# Fitting a nanobody to a DUF5802 family protein

The surface this nanobody covers is a stretch of beta strands, flanked by helices and loops, on a DUF5802 family protein from Haloarchaeobius.

Target sequence: MFEALSSGFVVGQLSVLPTVGERPTLGEPEFAAAVDSTGDRETGYLLAHLPGCYIRVWVDTTTPAETLAVPTATVVDCDLDEGPMPVLFARATTARYLDRWLW

Starting nanobody: EVQLVESGGGLVQAGGFLRLSCELRGSTSSLNNMAWFRQAPGKEREFVAGMLGDYPVTEFVKGRFTISRDNAKSTVYLQMSSLKPEDTAIYFCAREDSKWLNLDAEEMAYWGRGTQVTVSS

In silico complex, binder last:
């Protein structure tokens, strides 16, 4: 299934770090803008594809640059590694399609 | 002028393996972000694997293919294993000019001419 879904993704290198926060956040607004150039950024989220899971991610300027801060429960649930890694983000049109089917 | 030169394609039996090479030639001294795409007859060009800098992006090949780079040789390699007839395609090397890696073919800045891989059953 996911072989057919490689279209519509962008990959950036981010540091994945656990956090006590309630939701995943991204501290890289220029990359977030490149991923979601179609303009629902104000009220929406990005959709990240991680090994074994998809997560919704919000831009947050308090999160360090080039960082994906992930709640500890999500790190456990998705069995995520920490530290620098490539992270796949679905571009806006693909994200809206996938969001309807994932949840 | 940037040139991407693929090699290593050929005819192989199912279950076999091949190593494709993509050499970067021209005025640039660095590989940037590089990717392999493939196109089977009657299908669109699809992402196979890529390099985001030194990090391999292989989520879409389920562990059968690996990718690596050799900066001294300005070359990116695609090691293909457990080959299936469905892997039969022209394999293209491509280069990305941005600091992120787009997985859509239409976003690539440069393309090689391709190398044919044919997997017989």
């Amino acid at each position: 299934m996911f072989e057919a879904l490689s279209s519509g993704f962008v990959v950036g290198q981010l540091s994945v770090l656990p956090t006590v926060g309630e939701r995943p956040t991204l501290g890289e607004p220029e990359f977030a803008a490149a991923v979601d150039s179609t303009g629902d950024r104000e009220t929406g989220y990005l959709l990240a594809h991680l090994p074994g899971c998809y997560i919704r991610v919000w831009v947050d300027t308090t999160t360090p640059a080039e960082t994906l801060a992930v709640p500890t429960a999500t790190v456990v649930d998705c069995d995520l590694d920490e530290g620098p890694m490539p992270v796949l983000f679905a571009r806006a049109t693909t994200a809206r399609y996938l969001d309807r089917w994932l949840w | 002028e940037v040139q991407l030169v693929e090699s290593g394609g050929g005819l192989v039996q199912a279950g076999g393996f091949l190593r494709l090479s993509c050499e970067l030639r021209g005025s640039t001294s660095s590989l940037n972000n590089m990717a392999w795409f493939r196109q089977a007859p009657g299908k669109e060009r699809e992402f196979v694997a890529g390099m985001l800098g030194d990090y391999p992006v292989t989520e879409f090949v389920k562990g059968r293919f690996t990718i690596s780079r050799d900066n001294a040789k300005s070359t990116v390699y695609l090691q293909m294993s457990s080959l299936k007839p469905e892997d039969t395609a022209i394999y293209f090397c491509a280069r990305e000019d941005s600091k992120w890696l787009n997985l859509d073919a239409e976003e690539m800045a440069y393309w090689g001419r391709g190398t044919q891989v044919t997997v017989s059953s």

All structures and outcomes here are computed predictions, unverified by experiment. Numbering is sequential along each chain, not an antibody scheme, and residues are the binder's unless marked as the target's. Each variant is compared with the template, the best design so far.

## L52→I, N102→P, L103→T

Problem: In CDR2, L52 rests on target V11, G12, Q13 and P86. In CDR3, N102 hydrogen-bonds target R91, while L103 touches target V11 and pairs backbones with target F9. Are these mutations beneficial, detrimental or neutral?

Solution: Beneficial, by prediction; this becomes the template. I52 keeps the same partners, and P102 only grazes the target. T103 keeps the pairing and adds hydrogen bonds to the backbone of target S6, G8 and F9. Its hydroxyl may anchor the loop, though no mutation is isolated.

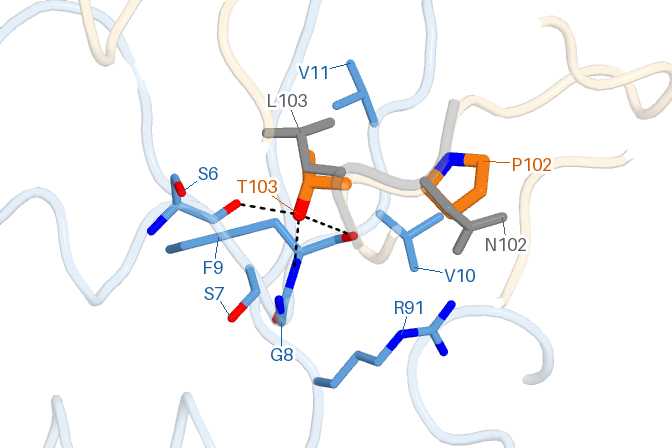
L103→T and N102→P near target S6, G8, F9 and R91, with old side chains gray, new ones orange and target residues blue. Throughout, dashed lines are the polar contacts of just the one model drawn; the description keeps to bonds found in a majority of the models.

## Y55→G, V57→F, W100→I

Problem: In CDR2, Y55 touches target Q13, P84 and P86, and V57 meets target V11, P86 and L88. CDR3's W100 lies against target V10, E30, F31 and A34. Should this variant bind worse than the template?

Solution: Yes, it is predicted to bind far worse, with no reliable placement. Shrinking both aromatics probably removes packing, while phenylalanine may crowd the strands.

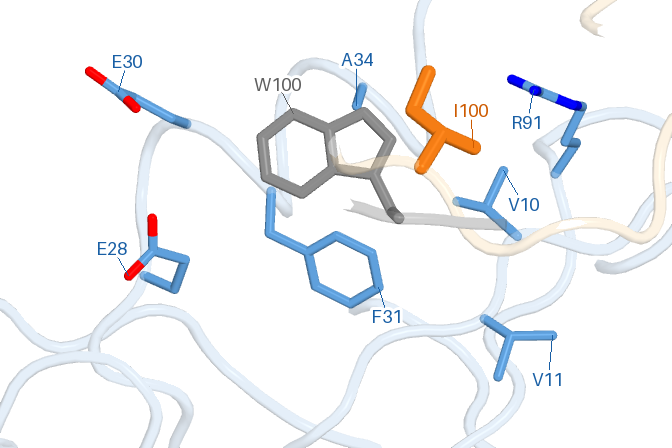
W100→I, overlaid on the template's pose, near target F31 and A34.

## I52→L, T103→L

Problem: I52 reaches target P86, and T103 bonds to the backbone of target S6, G8 and F9. What does restoring both leucines do to binding?

Solution: It weakens predicted binding. L52 misses target P86, and L103 regains target V11 but has no hydroxyl to offer. Since P102 stays, at least one of I52 and T103 appears to matter.

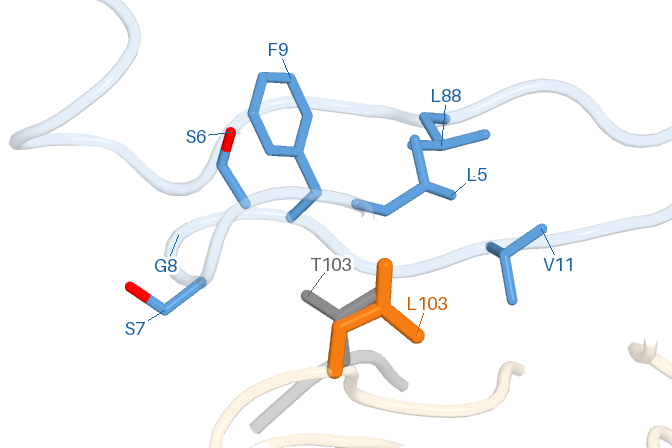
T103→L beside target S6, G8, F9 and V11.

## V57→F, L101→K

Problem: V57 sits against target V11, P86 and L88, and CDR3's L101 pairs backbones with target V11. Are these mutations tolerated without loss of affinity?

Solution: No, predicted affinity falls sharply, and no dependable complex emerges. Extra bulk or a charge may suit this nonpolar patch poorly.

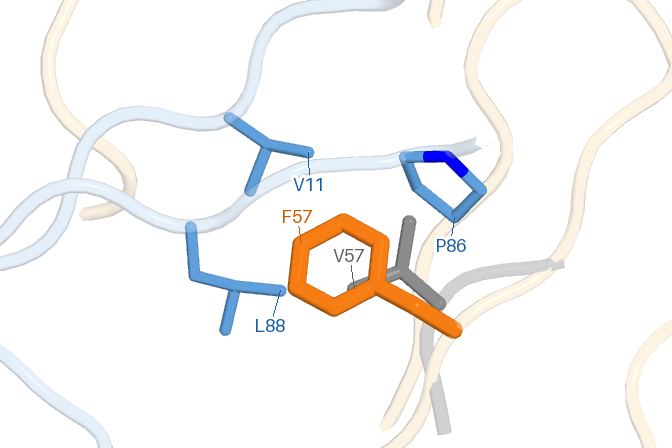
V57→F, overlaid on the template's pose, near target V11, P86 and L88.

## Y55→H, L101→W

Problem: Y55 covers target Q13, P84 and P86, while L101 holds target V11 through its backbone. Which label fits these mutations: beneficial, detrimental or neutral?

Solution: Detrimental, as modelled. H55 retains only target P86. W101 keeps the pairing and leans on target V11, but W100 loses target E30, suggesting that the new ring disturbs its neighbor.

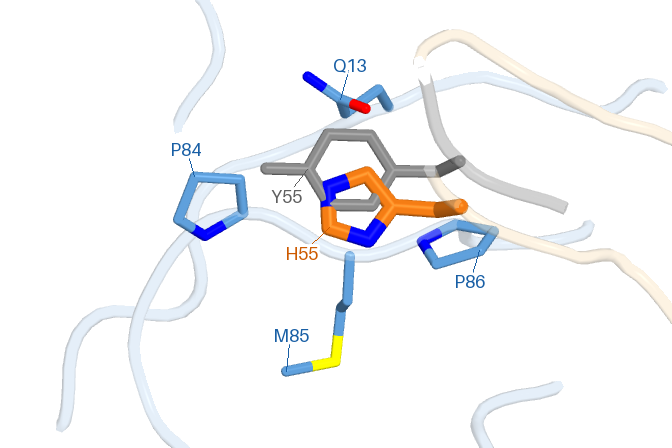
Y55→H beside target Q13, P84 and P86.

## Y55→L, D104→N

Problem: Y55 lies on target Q13, P84 and P86. CDR3's D104 forms a salt bridge with target R91 and bonds to target G8's backbone. Should we expect weaker binding from this variant?

Solution: No, it is expected to bind better, and becomes the template. L55 touches target Q13, M85 and P86, and N104 hydrogen-bonds target R91. Framework F47 gains target S6 and S7, so a closer fit there may offset the lost salt bridge.

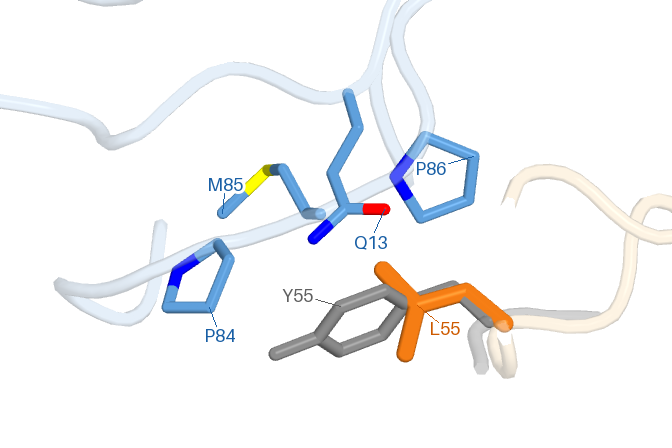
Y55→L beside target Q13, M85 and P86.

## T28→I, L55→S

Problem: CDR1's T28 has no lasting contact, while L55 rests on target Q13, M85 and P86. What do these mutations do to binding?

Solution: They strengthen predicted binding, and both enter the template. S55 hydrogen-bonds target Q13 and still touches target P86, while E107 gains a bond to target S37. I28 forms no stable contact, so serine's polar match is the likelier, though unproven, cause.

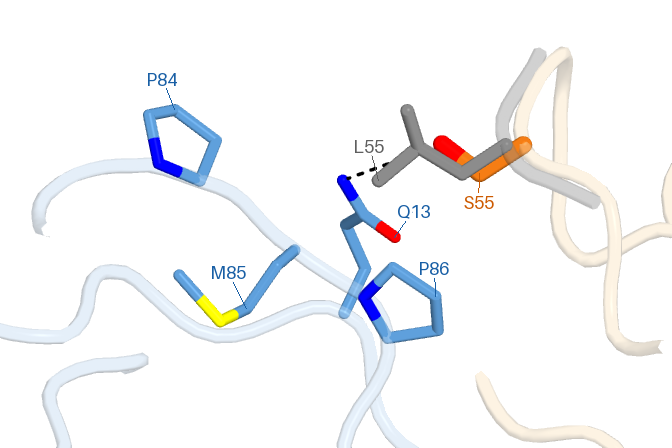
L55→S beside target Q13 and P86.

## P102→I, N104→R

Problem: P102 brushes target F9, V10 and R91, and N104 hydrogen-bonds that arginine. Does affinity survive these mutations?

Solution: No, computed affinity drops steeply, leaving the binder's position uncertain. R104 may repel target R91, and losing proline may loosen CDR3.

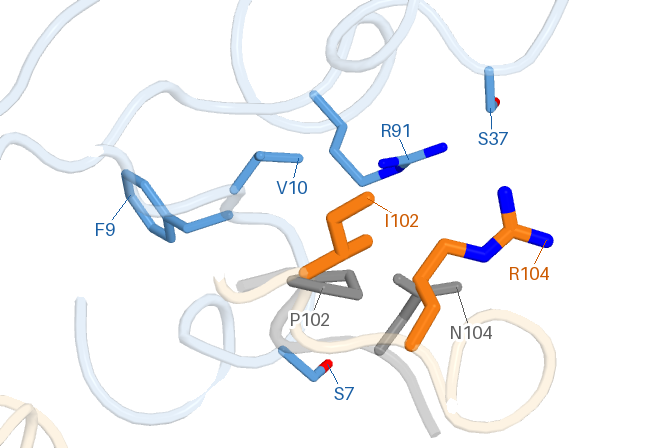
N104→R and P102→I near target F9 and R91.

## L101→I, E107→D

Problem: L101 pairs with target V11. CDR3's E107 bonds to target S37 and forms a salt bridge with target R91. Is this variant beneficial, detrimental or neutral?

Solution: Strongly detrimental in the prediction, which finds no convincing fit. Aspartate may be too short for those partners, and isoleucine's branch near the backbone may strain the pairing.

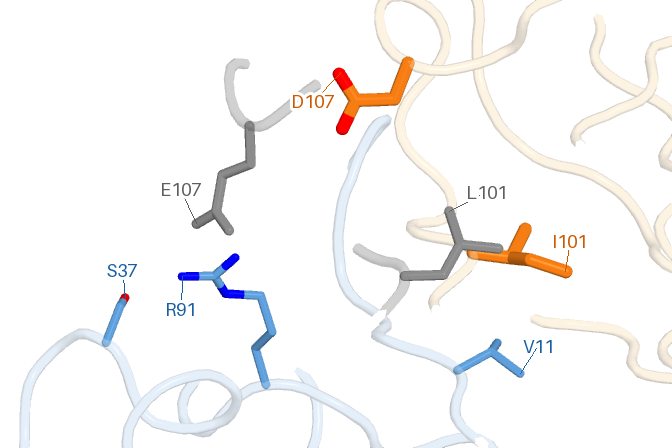
L101→I and E107→D near target V11, S37 and R91.

## W100→L, P102→N, T103→F

Problem: W100 covers target E30, F31 and A34, P102 skims the surface, and T103 bonds along target S6 to F9. Should this variant bind worse?

Solution: Yes, far worse by prediction, with no trustworthy arrangement. Leucine probably covers less of the helix, and phenylalanine cannot replace threonine's hydroxyl.

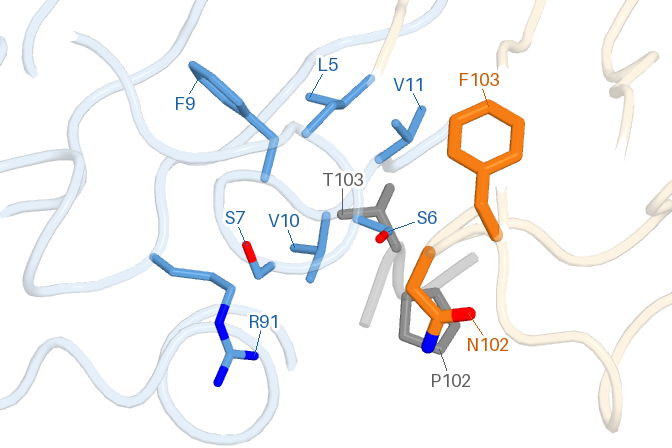
T103→F and P102→N near target S7, F9 and R91.

## S55→T, T103→E

Problem: S55 hydrogen-bonds target Q13, and T103 nestles against target S7 and F9. How do these mutations affect binding?

Solution: They greatly weaken modelled binding, and the docking becomes unclear. Glutamate may be too long, and its charge unwelcome beside backbone carbonyls; the share due to T55 is unknown.

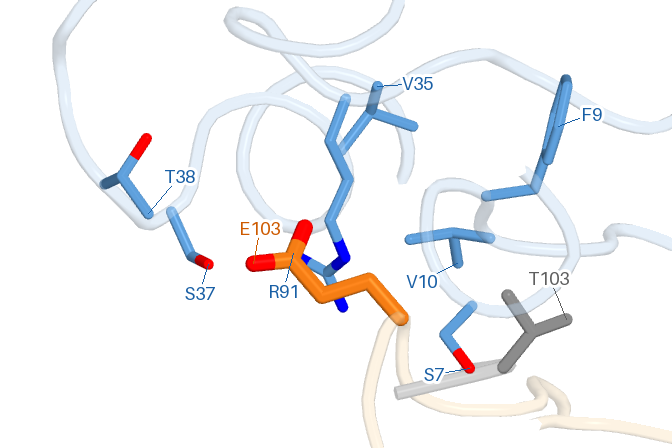
T103→E, overlaid on the template's pose, near target S7, F9 and R91.

## I52→L and T103→L alongside S55 and N104

Problem: I52 still touches target P86, and T103 bonds along target S6 to F9. Does the present template tolerate both leucines?

Solution: No, predicted affinity declines. L52 again misses target P86, and L103 keeps only its backbone hydrogen bonding with target F9. F47 also loses bonds to target S6 and S7, suggesting that these neighboring contacts support each other.

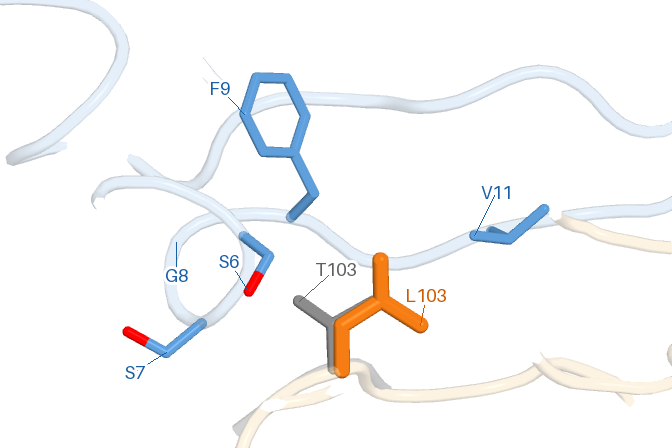
T103→L beside target S6 through F9.

## S55→D, K99→R, T103→H

Problem: S55 bonds to target Q13, CDR3's K99 forms salt bridges with target E28 and E66, and T103 holds the backbone around target G8. Are these mutations helpful, harmful or neutral?

Solution: Very harmful, as computed, with no settled binding mode. Arginine preserves the charge, so histidine's bulk or aspartate's new charge seems more suspect.

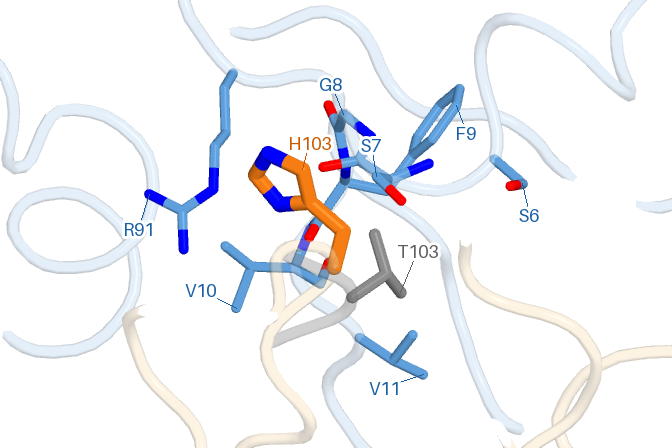
T103→H, overlaid on the template's pose, near target S6 through F9.

## E59→H, L101→I

Problem: CDR2's E59 touches target H49 and L88, and L101 pairs with target V11. Should this variant fall below the template?

Solution: Yes, its expected binding is far worse. H59 adds target P51 and I101 keeps the pairing, but E46 approaches the like-charged target E3, and E107 loses target S37. These contacts do not readily explain so large a drop.

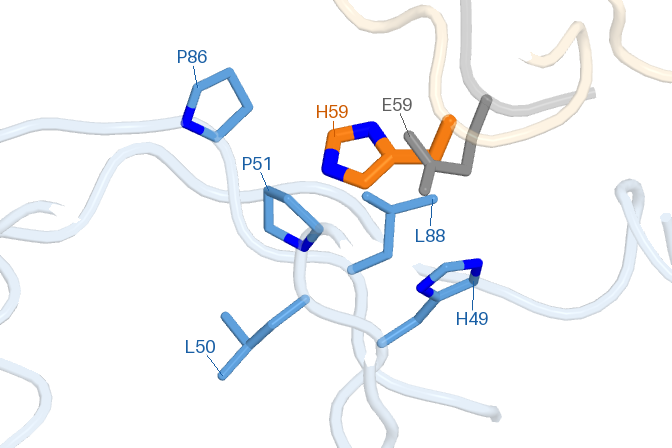
E59→H beside target H49, P51 and L88.

## S55→K, P102→V, N104→T

Problem: S55 bonds to target Q13, P102 grazes target V10, and N104 bonds to target R91. What happens to binding with these mutations?

Solution: Predicted binding weakens greatly. K55, V102 and T104 touch target P86, V10 and S7 respectively, but those hydrogen bonds vanish, and F47 releases target S6 and S7. Packing apparently cannot replace the polar links.

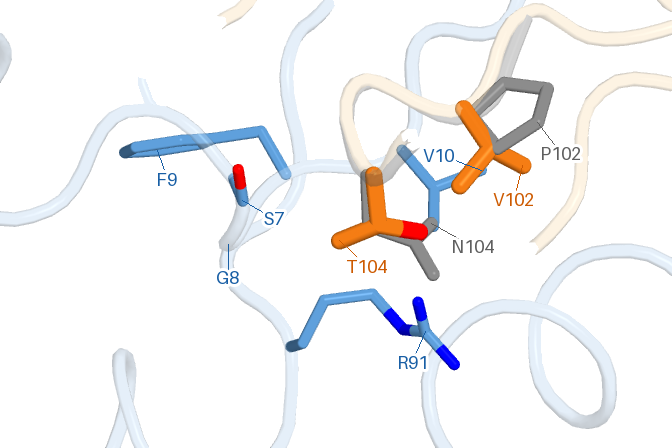
N104→T and P102→V near target S7, V10 and R91.

## I52→V, L101→R

Problem: I52 spans target V11, G12, Q13 and P86, while L101 pairs with target V11. Are these mutations tolerated?

Solution: No, much predicted affinity is lost, and no credible complex forms. Valine may underfill the site, while arginine brings charge near a nonpolar surface.

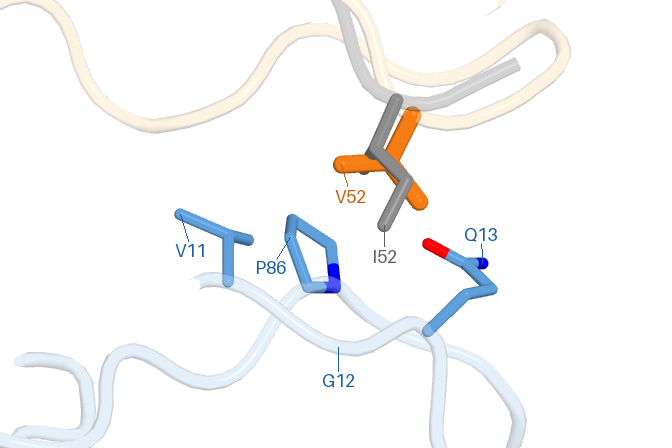
I52→V, overlaid on the template's pose, near target V11, Q13 and P86.

## What this target wants

The best design is the T28→I, L55→S variant, which also carries I52, P102, T103 and N104. It is predicted to bind far better than the start, with a confidently modelled interface.

Final sequence: EVQLVESGGGLVQAGGFLRLSCELRGSISSLNNMAWFRQAPGKEREFVAGMIGDSPVTEFVKGRFTISRDNAKSTVYLQMSSLKPEDTAIYFCAREDSKWLPTNAEEMAYWGRGTQVTVSS

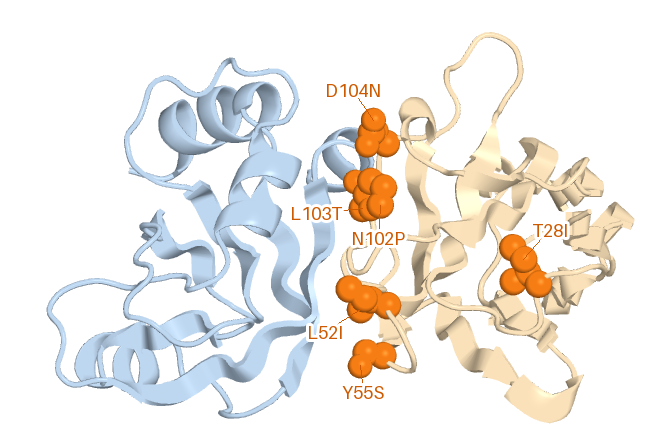
The final complex, with the target pale blue, the binder pale orange and side chains changed from the start as orange spheres.

The predictions favor a CDR3 that pairs backbones with target V11 and F9 through L101 and T103, with threonine's small hydroxyl-bearing side chain bonding to the adjacent loop. Proline at 102 may hold that shape. Nonpolar I52, V57 and framework F60 cover the strands, aromatic W100 covers the helix at target F31, and F47 meets target S6 and S7.

Around this core, they favor matched polar partners: S55 for target Q13, N104 and E107 for target R91, and K99 for target E28 and E66.

They disfavor larger residues at 103, phenylalanine at 57, arginine at 104, charge at 55, shrinking W100 and replacing L101. These mutations all come in combinations, so each warning is an inference.